# Editing a nanobody against a ChlI/MoxR AAA lid domain-containing protein

The target, a ChlI/MoxR AAA lid domain-containing protein: MAAVHLEEKVLDYVVELGFATREPTAYGMEDLEDLIEFGTSPRATIFLARTSRARAYVQGRDFVMPDDVKAMAPLVLRHRLRTTYEADARGIDADEIMRRVLAAVPAP

The starting nanobody, numbered sequentially along its chain: EVQLVESGGGLVQPGRSLTLSCAASGFTISDVLMGWYRQAPGKQRELVAAILDDGTFYADSVKGRFTISRDNAKNSIYLQMNSLRPEDTALYYCAAHDIITGDSYWGQGTQVTVSS

Predicted structure:
């Protein structure tokens, strides 16, 4: 099996997903600012890139597609962000926050 | 020397459970894509489950019934197999994959037989 390639456009997407959890207003998600107490760290970006490569690998590919990143982002990032009391009061969990982030951040 | 040693296979009745273990030596599993594969007679080896970091991956045929886990302190992975069916009968292999180089390492397998 050849090494799994992660081209720059896809890596940029990985980085932007992490950044969107830290700075949601940069992506027009002003309402998430009150719902996210702590966004994901840059280390979470490393984990997302690695697990996206793993998804490509187990599917028999030697390159990462944006769909790999979309599939892995909730699994990797939902446990690496912290919601506020406001989010809890509204019944908005990390999975819902990740759905909104994925909808707002354009894939390459 | 890299070694993967599977254990926990056996003969079980349909609907029962088994836990497979894979002990790794010669490398640290914490940063490696680890997986369980199975091969039934006359069929191709297929992925059952895999784990890297926070990511887990399952074949559709086992999703909801099997769970892969990792214990970094014991340098081991596990496969909890619930609601076993005759179709799960196979030789189960532990594998380690270096997704940067493409190299793979395989254990010798442990037999799981699901029969009345």
């Amino acid at each position: 099996m050849a090494a799994v390639h992660l081209e720059e456009k896809v890596l940029d997407y990985v980085v932007e997903l992490g950044f969107a959890t830290r700075e949601p207003t940069a992506y027009g998600m002003e309402d998430l600012e009150d719902l996210i107490e702590f966004g994901t760290s840059p280390r979470a970006t490393i984990f997302l890139a690695r697990t996206s490569r793993a998804r490509a690998y187990v599917q028999g590919r030697d390159f990462v597609m944006p769909d790999d990143v979309k599939a892995m982002a909730p699994l990797v990032l939902r446990h690496r962000l912290r919601t506020t009391y406001e989010a809890d009061a509204r019944g908005i969990d990390a999975d819902e926050i990740m759905r909104r982030v994925l909808a707002a951040v354009p894939a390459p | 020397e890299v070694q993967l040693v599977e254990s926990g296979g056996g003969l079980v009745q349909p609907g029962r459970s088994l836990t497979l273990s894979c002990a790794a030596s010669g490398f640290t599993i914490s940063d490696v894509l680890m997986g369980w594969y199975r091969q039934a007679p006359g069929k191709q080896r297929e992925l059952v489950a895999a784990i890297l970091d926070d990511g887990t991956f399952y074949a559709d045929s086992v999703k909801g019934r099997f769970t892969i886990s990792r214990d970094n302190a014991k340098n081991s992975i596990y496969l909890q197999m619930n609601s076993l069916r005759p179709e799960d009968t196979a030789l189960y292999y532990c594998a380690a994959h270096d997704i940067i180089t493409g190299d793979s390492y395989w254990g010798q397998g442990t037999q799981v037989t699901v029969s009345s």

Every structure here, and every verdict on whether an edit helps, harms or preserves binding, is computed rather than measured.

## Round 1: Asp53 to Asn

Q: What happens when the binder's CDR2 takes the edit Asp53 to Asn?

A: The edit is predicted to be strongly deleterious, so the start remains the running best. Asp53 forms a salt bridge with target Arg50 and rests against target Phe47 and Thr51. Asparagine has a similar shape but no charge, which may be why no reliable binding pose emerges.

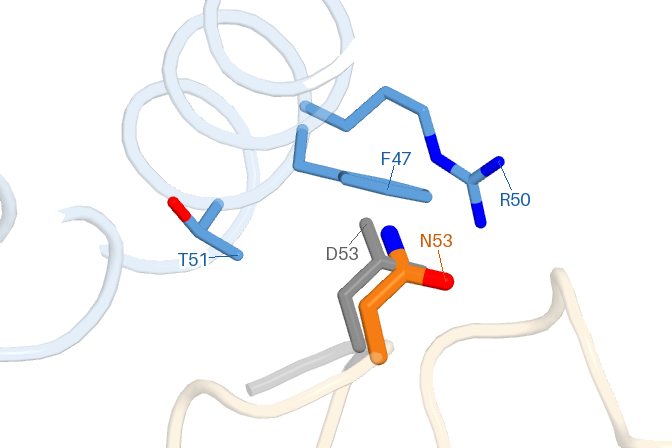
Asp53 to Asn overlaid on the earlier pose, with the old side chain gray, the new one orange, and target Phe47, Arg50 and Thr51 blue. Each close-up shows one of several predicted models, with close polar atoms joined by dashes; a bond that most other predictions lack is treated as absent in the text.

## Round 2: His97 to Gln

Q: How does His97 to Gln, in CDR3, fare?

A: The variant is expected to be a much weaker binder and is dropped. His97 both hydrogen bonds to target Tyr57 and lies against it. Glutamine can hydrogen bond too, but probably cannot reproduce the ring's fit.

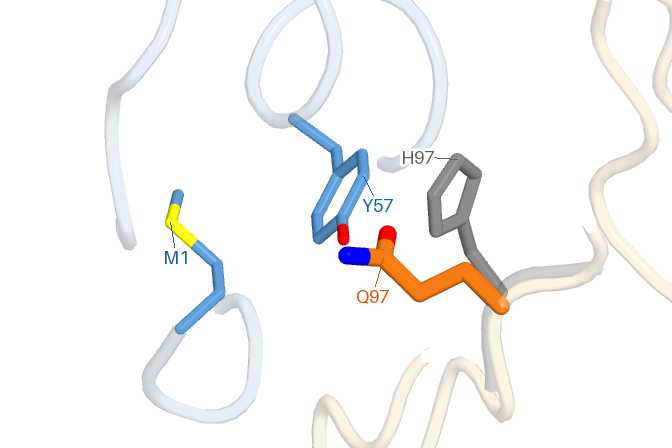
His97 to Gln on the earlier pose, with target Met1 and Tyr57.

## Round 3: His97 to Tyr

Q: What about His97 to Tyr?

A: The predicted effect is strongly negative, and histidine stays. A ring alone is apparently not enough: tyrosine is longer, and may be unable to meet target Tyr57 with the same geometry.

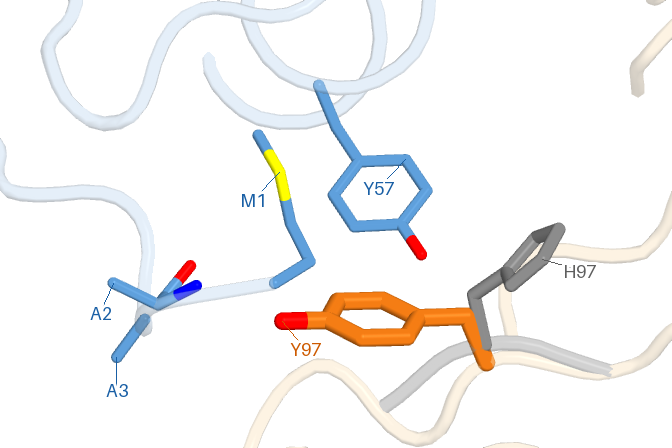
His97 to Tyr on the earlier pose, with target Met1, Ala2, Ala3 and Tyr57.

## Round 4: Ser104 to Pro

Q: Further along CDR3, what does Ser104 to Pro do?

A: It is predicted to be highly deleterious and is discarded. Ser104 hydrogen bonds to target Tyr57. Proline lacks the hydroxyl and also constrains the backbone, so it may distort the loop.

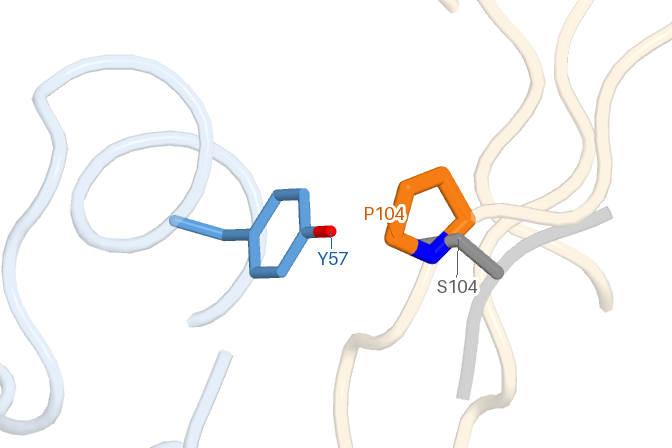
Ser104 to Pro on the earlier pose, with target Tyr57.

## Round 5: Gly102 to Val

Q: How does CDR3 respond to Gly102 to Val?

A: A far weaker binder is expected, so glycine remains. Gly102 only grazes the target's N-terminal Met1, Ala2 and Ala3. Branched valine may crowd them, or disfavor a backbone turn that glycine permits.

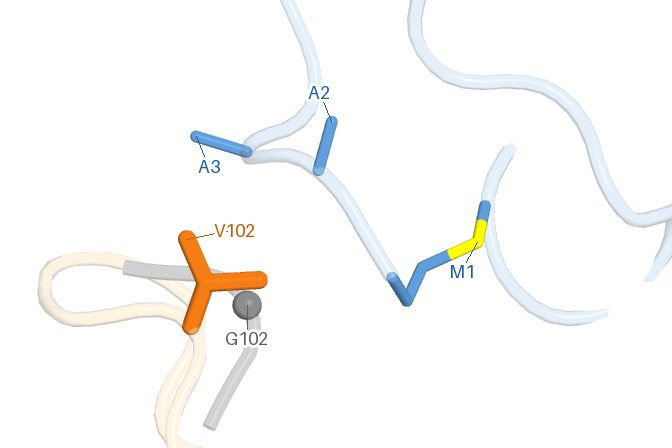
Gly102 to Val on the earlier pose, with target Met1, Ala2 and Ala3.

## Round 6: Ile99 to Leu

Q: What comes of Ile99 to Leu, also in CDR3?

A: This edit is predicted to be beneficial and joins the running best. Ile99 makes a backbone-to-backbone hydrogen bond with target Val4 and leans on target Arg53 and Tyr57. Leucine keeps all of this and adds packing against target Val4 and Ala54. Its branch sits further from the backbone, which plausibly fills this hydrophobic patch better.

The hydrogen bond from binder Ser104 to target Tyr57 disappears, suggesting that round 4 had more to do with proline than with losing that bond.

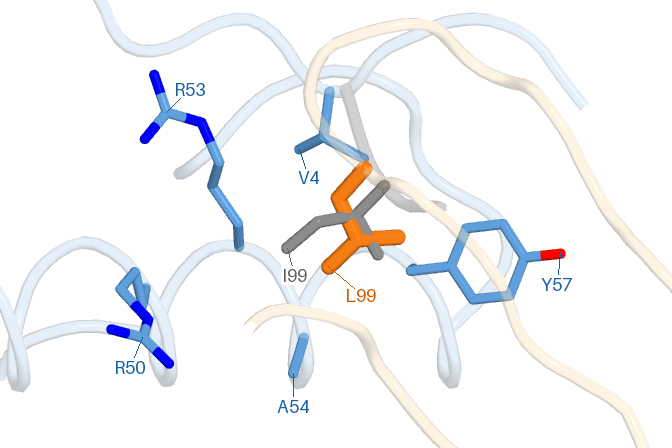
Ile99 to Leu, with target Val4, Arg50, Arg53, Ala54 and Tyr57.

## Round 7: Leu33 to Trp, Leu52 to Gln, Leu99 to Asn

Q: What if Leu33 to Trp (CDR1), Leu52 to Gln (CDR2) and Leu99 to Asn (CDR3) come together?

A: Their predicted effect is strongly negative, and none is kept. All three leucines touch target Ala54, with Leu33 and Leu99 also meeting target Tyr57. Extra bulk and polar amides could each disrupt this nonpolar cluster, but their effects cannot be separated.

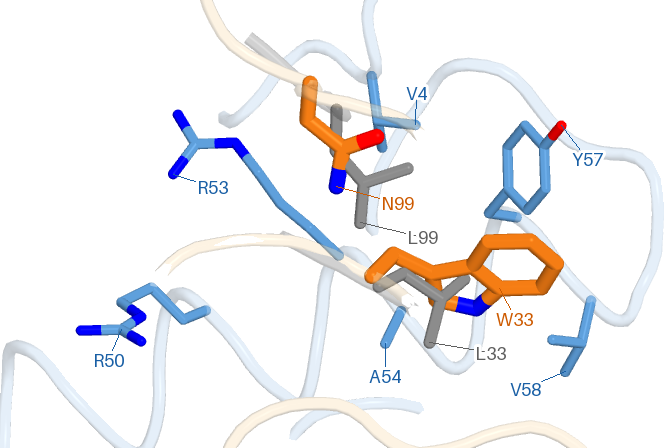
Leu99 to Asn and Leu33 to Trp on the earlier pose, with target residues including Val4, Ala54 and Tyr57.

## Round 8: Asp53 to Gly, His97 to Ile, Ile100 to Asp

Q: How does the binder fare with Asp53 to Gly, His97 to Ile and Ile100 to Asp?

A: It is expected to be much weaker, and the running best stands. The edits remove the charge paired with target Arg50, the histidine bonded to target Tyr57 and the CDR3 isoleucine resting on target Arg53. Aspartate could in principle pair with that arginine, but the variant finds no convincing pose. No single edit can be blamed.

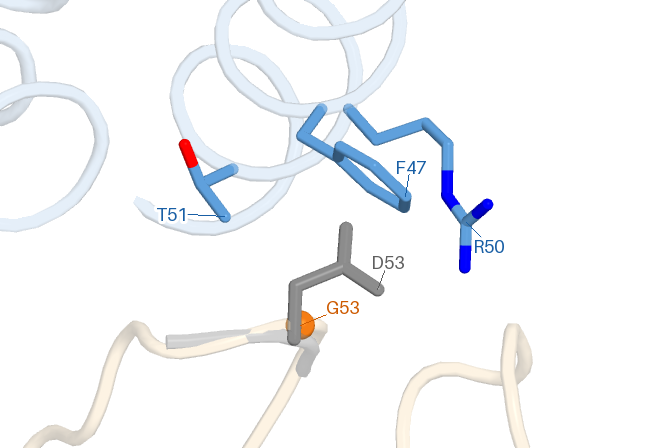
Asp53 to Gly on the earlier pose, with target Phe47, Arg50 and Thr51.

## Round 9: Gly102 to Leu

Q: What does Gly102 to Leu do in CDR3?

A: It is predicted to be severely deleterious and is set aside. Leucine branches further out than valine, so the difficulty beside the target's N-terminus seems to go beyond valine's particular shape.

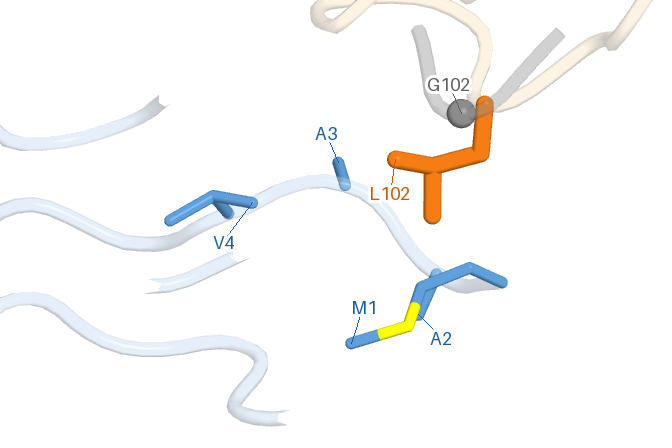
Gly102 to Leu on the earlier pose, with target Met1 through Val4.

## Round 10: Gly102 to Asp

Q: And Gly102 to Asp?

A: The predicted effect is strongly negative, leaving glycine in place. A charged side chain fares like the hydrophobic ones near target Met1, Ala2 and Ala3, pointing to space or backbone shape as the likely constraint.

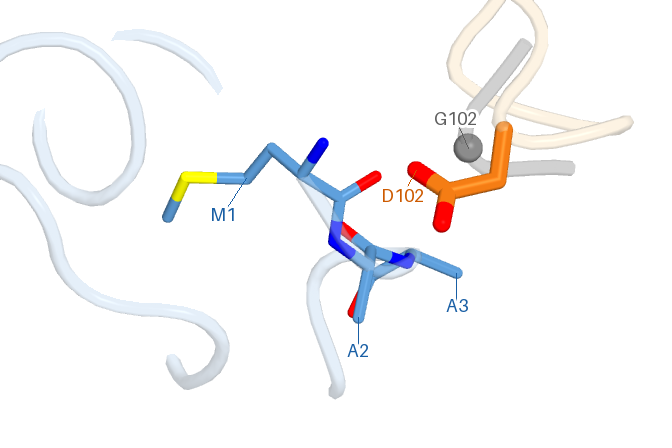
Gly102 to Asp on the earlier pose, with target Met1, Ala2 and Ala3.

## Round 11: Leu52 to Tyr

Q: How does Leu52 to Tyr play out in CDR2?

A: This variant is expected to be a far weaker binder and is not kept. Leu52 sits against Arg50 and Ala54 on a target helix, where a large, rigid ring probably lacks room.

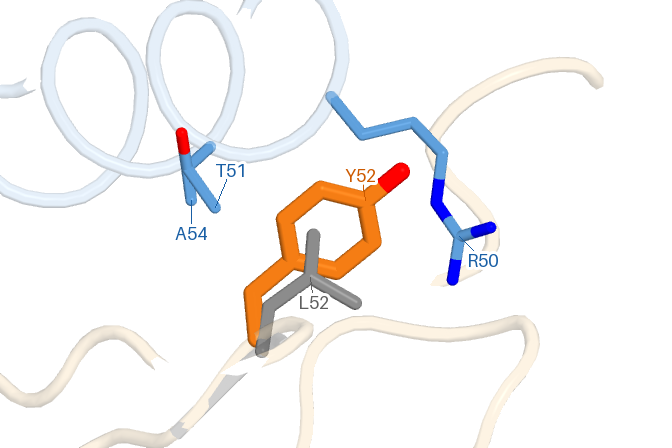
Leu52 to Tyr on the earlier pose, with target Arg50, Thr51 and Ala54.

## Round 12: Asp53 to Gly, Gly55 to Thr, Phe57 to Gln

Q: What follows from Asp53 to Gly, Gly55 to Thr and Phe57 to Gln, all in CDR2?

A: The combination is predicted to be strongly deleterious and is dropped. Binder Phe57 covers target Ala54, Arg55, Val58 and Met72, while Gly55 only brushes target Thr51 and Met72. Losing the aromatic ring or Asp53's salt bridge to target Arg50 could explain the result, though no edit is isolated.

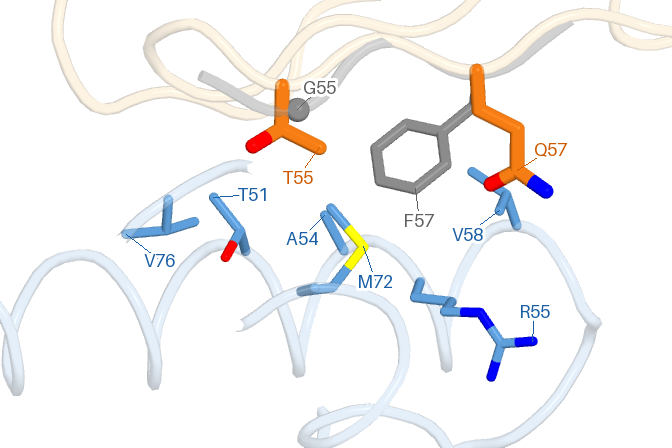
Phe57 to Gln and Gly55 to Thr on the earlier pose, with target residues including Thr51, Arg55, Val58 and Met72.

## Round 13: His97 to Gln

Q: With Leu99 now in the binder, how does His97 to Gln fare?

A: As in round 2, a much weaker binder is expected, and His97 stays. Leucine's extra packing apparently cannot make up for disturbing histidine's contact with target Tyr57.

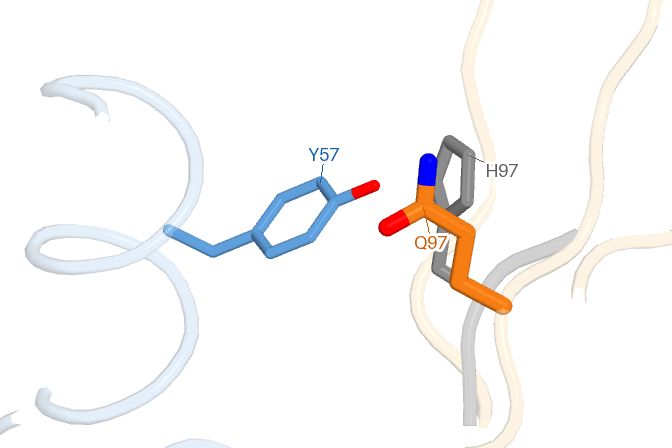
His97 to Gln on the earlier pose, with target Tyr57.

## Round 14: Gly102 to Trp

Q: What is the effect of Gly102 to Trp in CDR3?

A: The predicted effect is sharply negative, so the edit is discarded. Tryptophan offers a broad surface to the target's N-terminus, yet yields no dependable pose. Like valine, leucine and aspartate, it may crowd the site or reshape the loop.

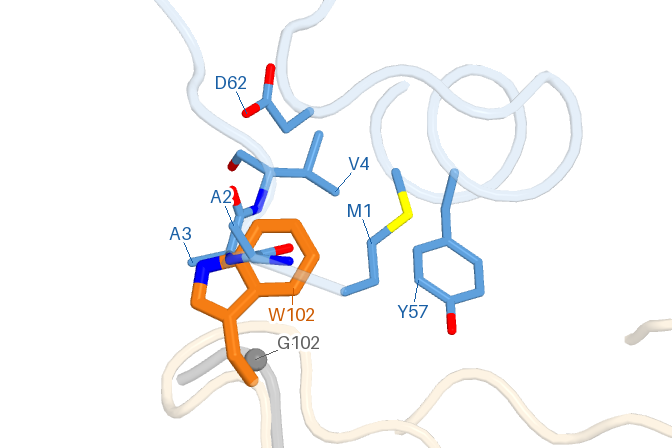
Gly102 to Trp on the earlier pose, with target Met1 through Val4, Tyr57 and Asp62.

## Round 15: Gly55 to Ile

Q: What is the effect of Gly55 to Ile in CDR2?

A: The variant is expected to be a stronger binder and becomes the running best. Where glycine hardly reaches target Thr51 and Met72, isoleucine settles against target Phe47 and Thr51, probably burying more nonpolar surface.

Its neighbors adjust. Binder Leu52 trades target Ala54 for Thr51, and binder Asp53 loses both its contact with Thr51 and its salt bridge to target Arg50. That bridge thus appears dispensable in this setting.

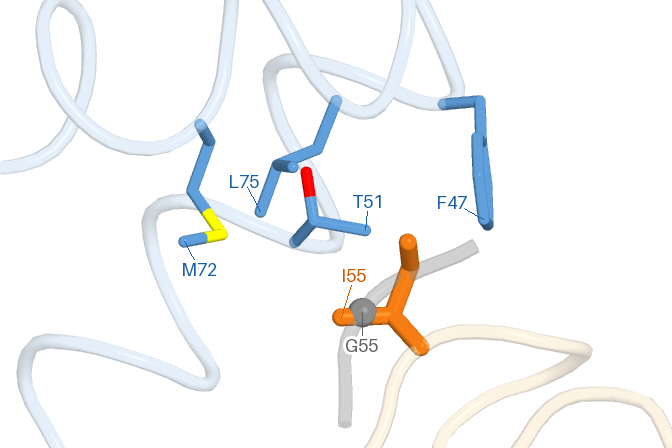
Gly55 to Ile, with target Phe47, Thr51, Met72 and Leu75.

## Round 16: Asp54 to Glu

Q: Next door in CDR2, what does Asp54 to Glu do?

A: It is predicted to be neutral and is not carried forward. Asp54 only skims target Phe47, whereas the longer glutamate reaches a salt bridge with target Arg80. The cost of shedding water and ordering a flexible side chain may cancel the gain.

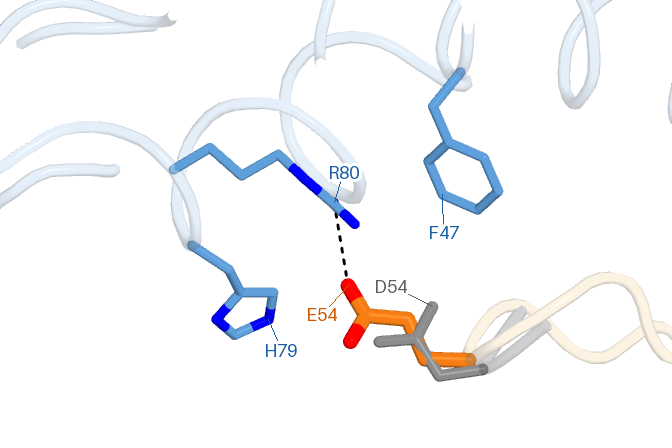
Asp54 to Glu, with target Phe47, His79 and Arg80.

## Round 17: Asp31 to Ala, Leu52 to Thr, Ile100 to Pro

Q: How do Asp31 to Ala (CDR1), Leu52 to Thr (CDR2) and Ile100 to Pro (CDR3) fare together?

A: The predicted effect is positive, and all three enter the running best. Asp31, salt-bridged to target Arg50 at the start, by now scarcely touches it, while Ala31 hydrogen bonds to it through the backbone. Thr52 keeps leucine's contact with target Thr51 but releases Arg50. Pro100 rests on target Arg53 as isoleucine does.

Elsewhere, binder Asp53 regains its salt bridge to target Arg50, Ile55 reaches target Leu75, and His97 meets target Met1. Asp53 and Ile55 both leave target Phe47. Smaller side chains may let Arg50 settle, and proline may steady CDR3, but the credit belongs to the set.

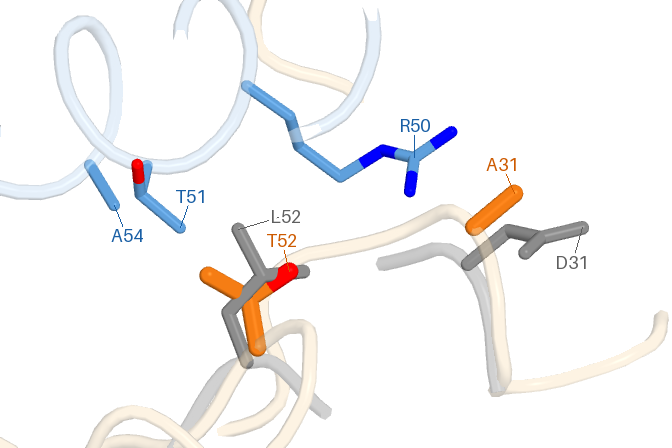
Leu52 to Thr and Asp31 to Ala, with target Arg50, Thr51 and Ala54.

## Round 18: Asp53 to Ser, Leu99 to Ile, Gly102 to Asp

Q: What happens to the binder with Asp53 to Ser, Leu99 to Ile and Gly102 to Asp?

A: The trio is predicted to be highly deleterious and is rejected. Serine cannot form a salt bridge with target Arg50, isoleucine reverses round 6, and aspartate beside the target's N-terminus repeats round 10. That edit alone was very damaging there and might suffice here, though all three could contribute.

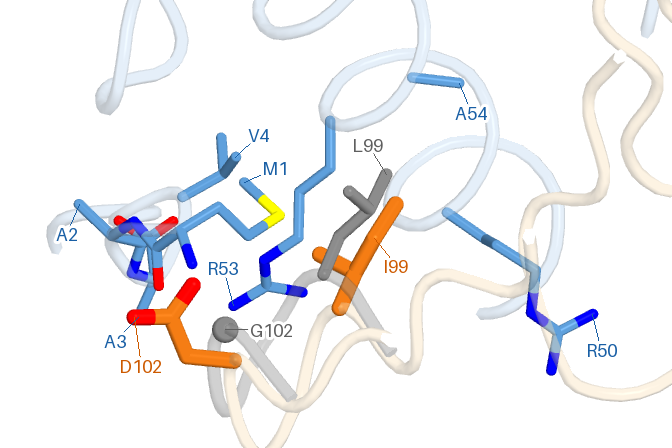
Leu99 to Ile and Gly102 to Asp on the earlier pose, with target Met1 through Val4, Arg50, Arg53 and Ala54.

## The resulting design

The best design overall comes from round 17 and is expected to be a much stronger binder than the start. It carries Asp31 to Ala, Leu52 to Thr, Gly55 to Ile, Ile99 to Leu and Ile100 to Pro.

Its sequence: EVQLVESGGGLVQPGRSLTLSCAASGFTISAVLMGWYRQAPGKQRELVAAITDDITFYADSVKGRFTISRDNAKNSIYLQMNSLRPEDTALYYCAAHDLPTGDSYWGQGTQVTVSS

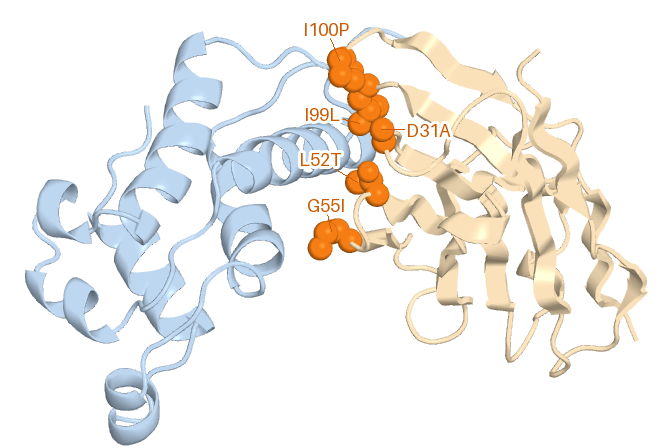
The final complex, with the target pale blue, the binder pale orange and side chains that differ from the start as orange spheres.

## What this target wants from a binder

The predictions favor well-fitted hydrophobic side chains over the target's helices. Binder Leu33, Phe57 and Leu99 surround target Ala54, framework Leu47 meets target Val58, and Ile55 covers target Thr51 and Leu75. Leucine is preferred to isoleucine at binder position 99, whose backbone pairs with target Val4.

They also favor specific polar partners. Target Tyr57 hydrogen bonds with binder His97 and framework Tyr37, while target Arg50 engages binder Asp53 and the backbone of Ala31. Compact Ala31, Thr52 and Pro100 are favored as a group, and an added salt bridge to target Arg80 brings no clear predicted gain.

On the binder, the predictions argue against replacing Gly102, swapping His97 for glutamine or tyrosine, turning Asp53 into asparagine, and placing tyrosine at 52 or proline at 104.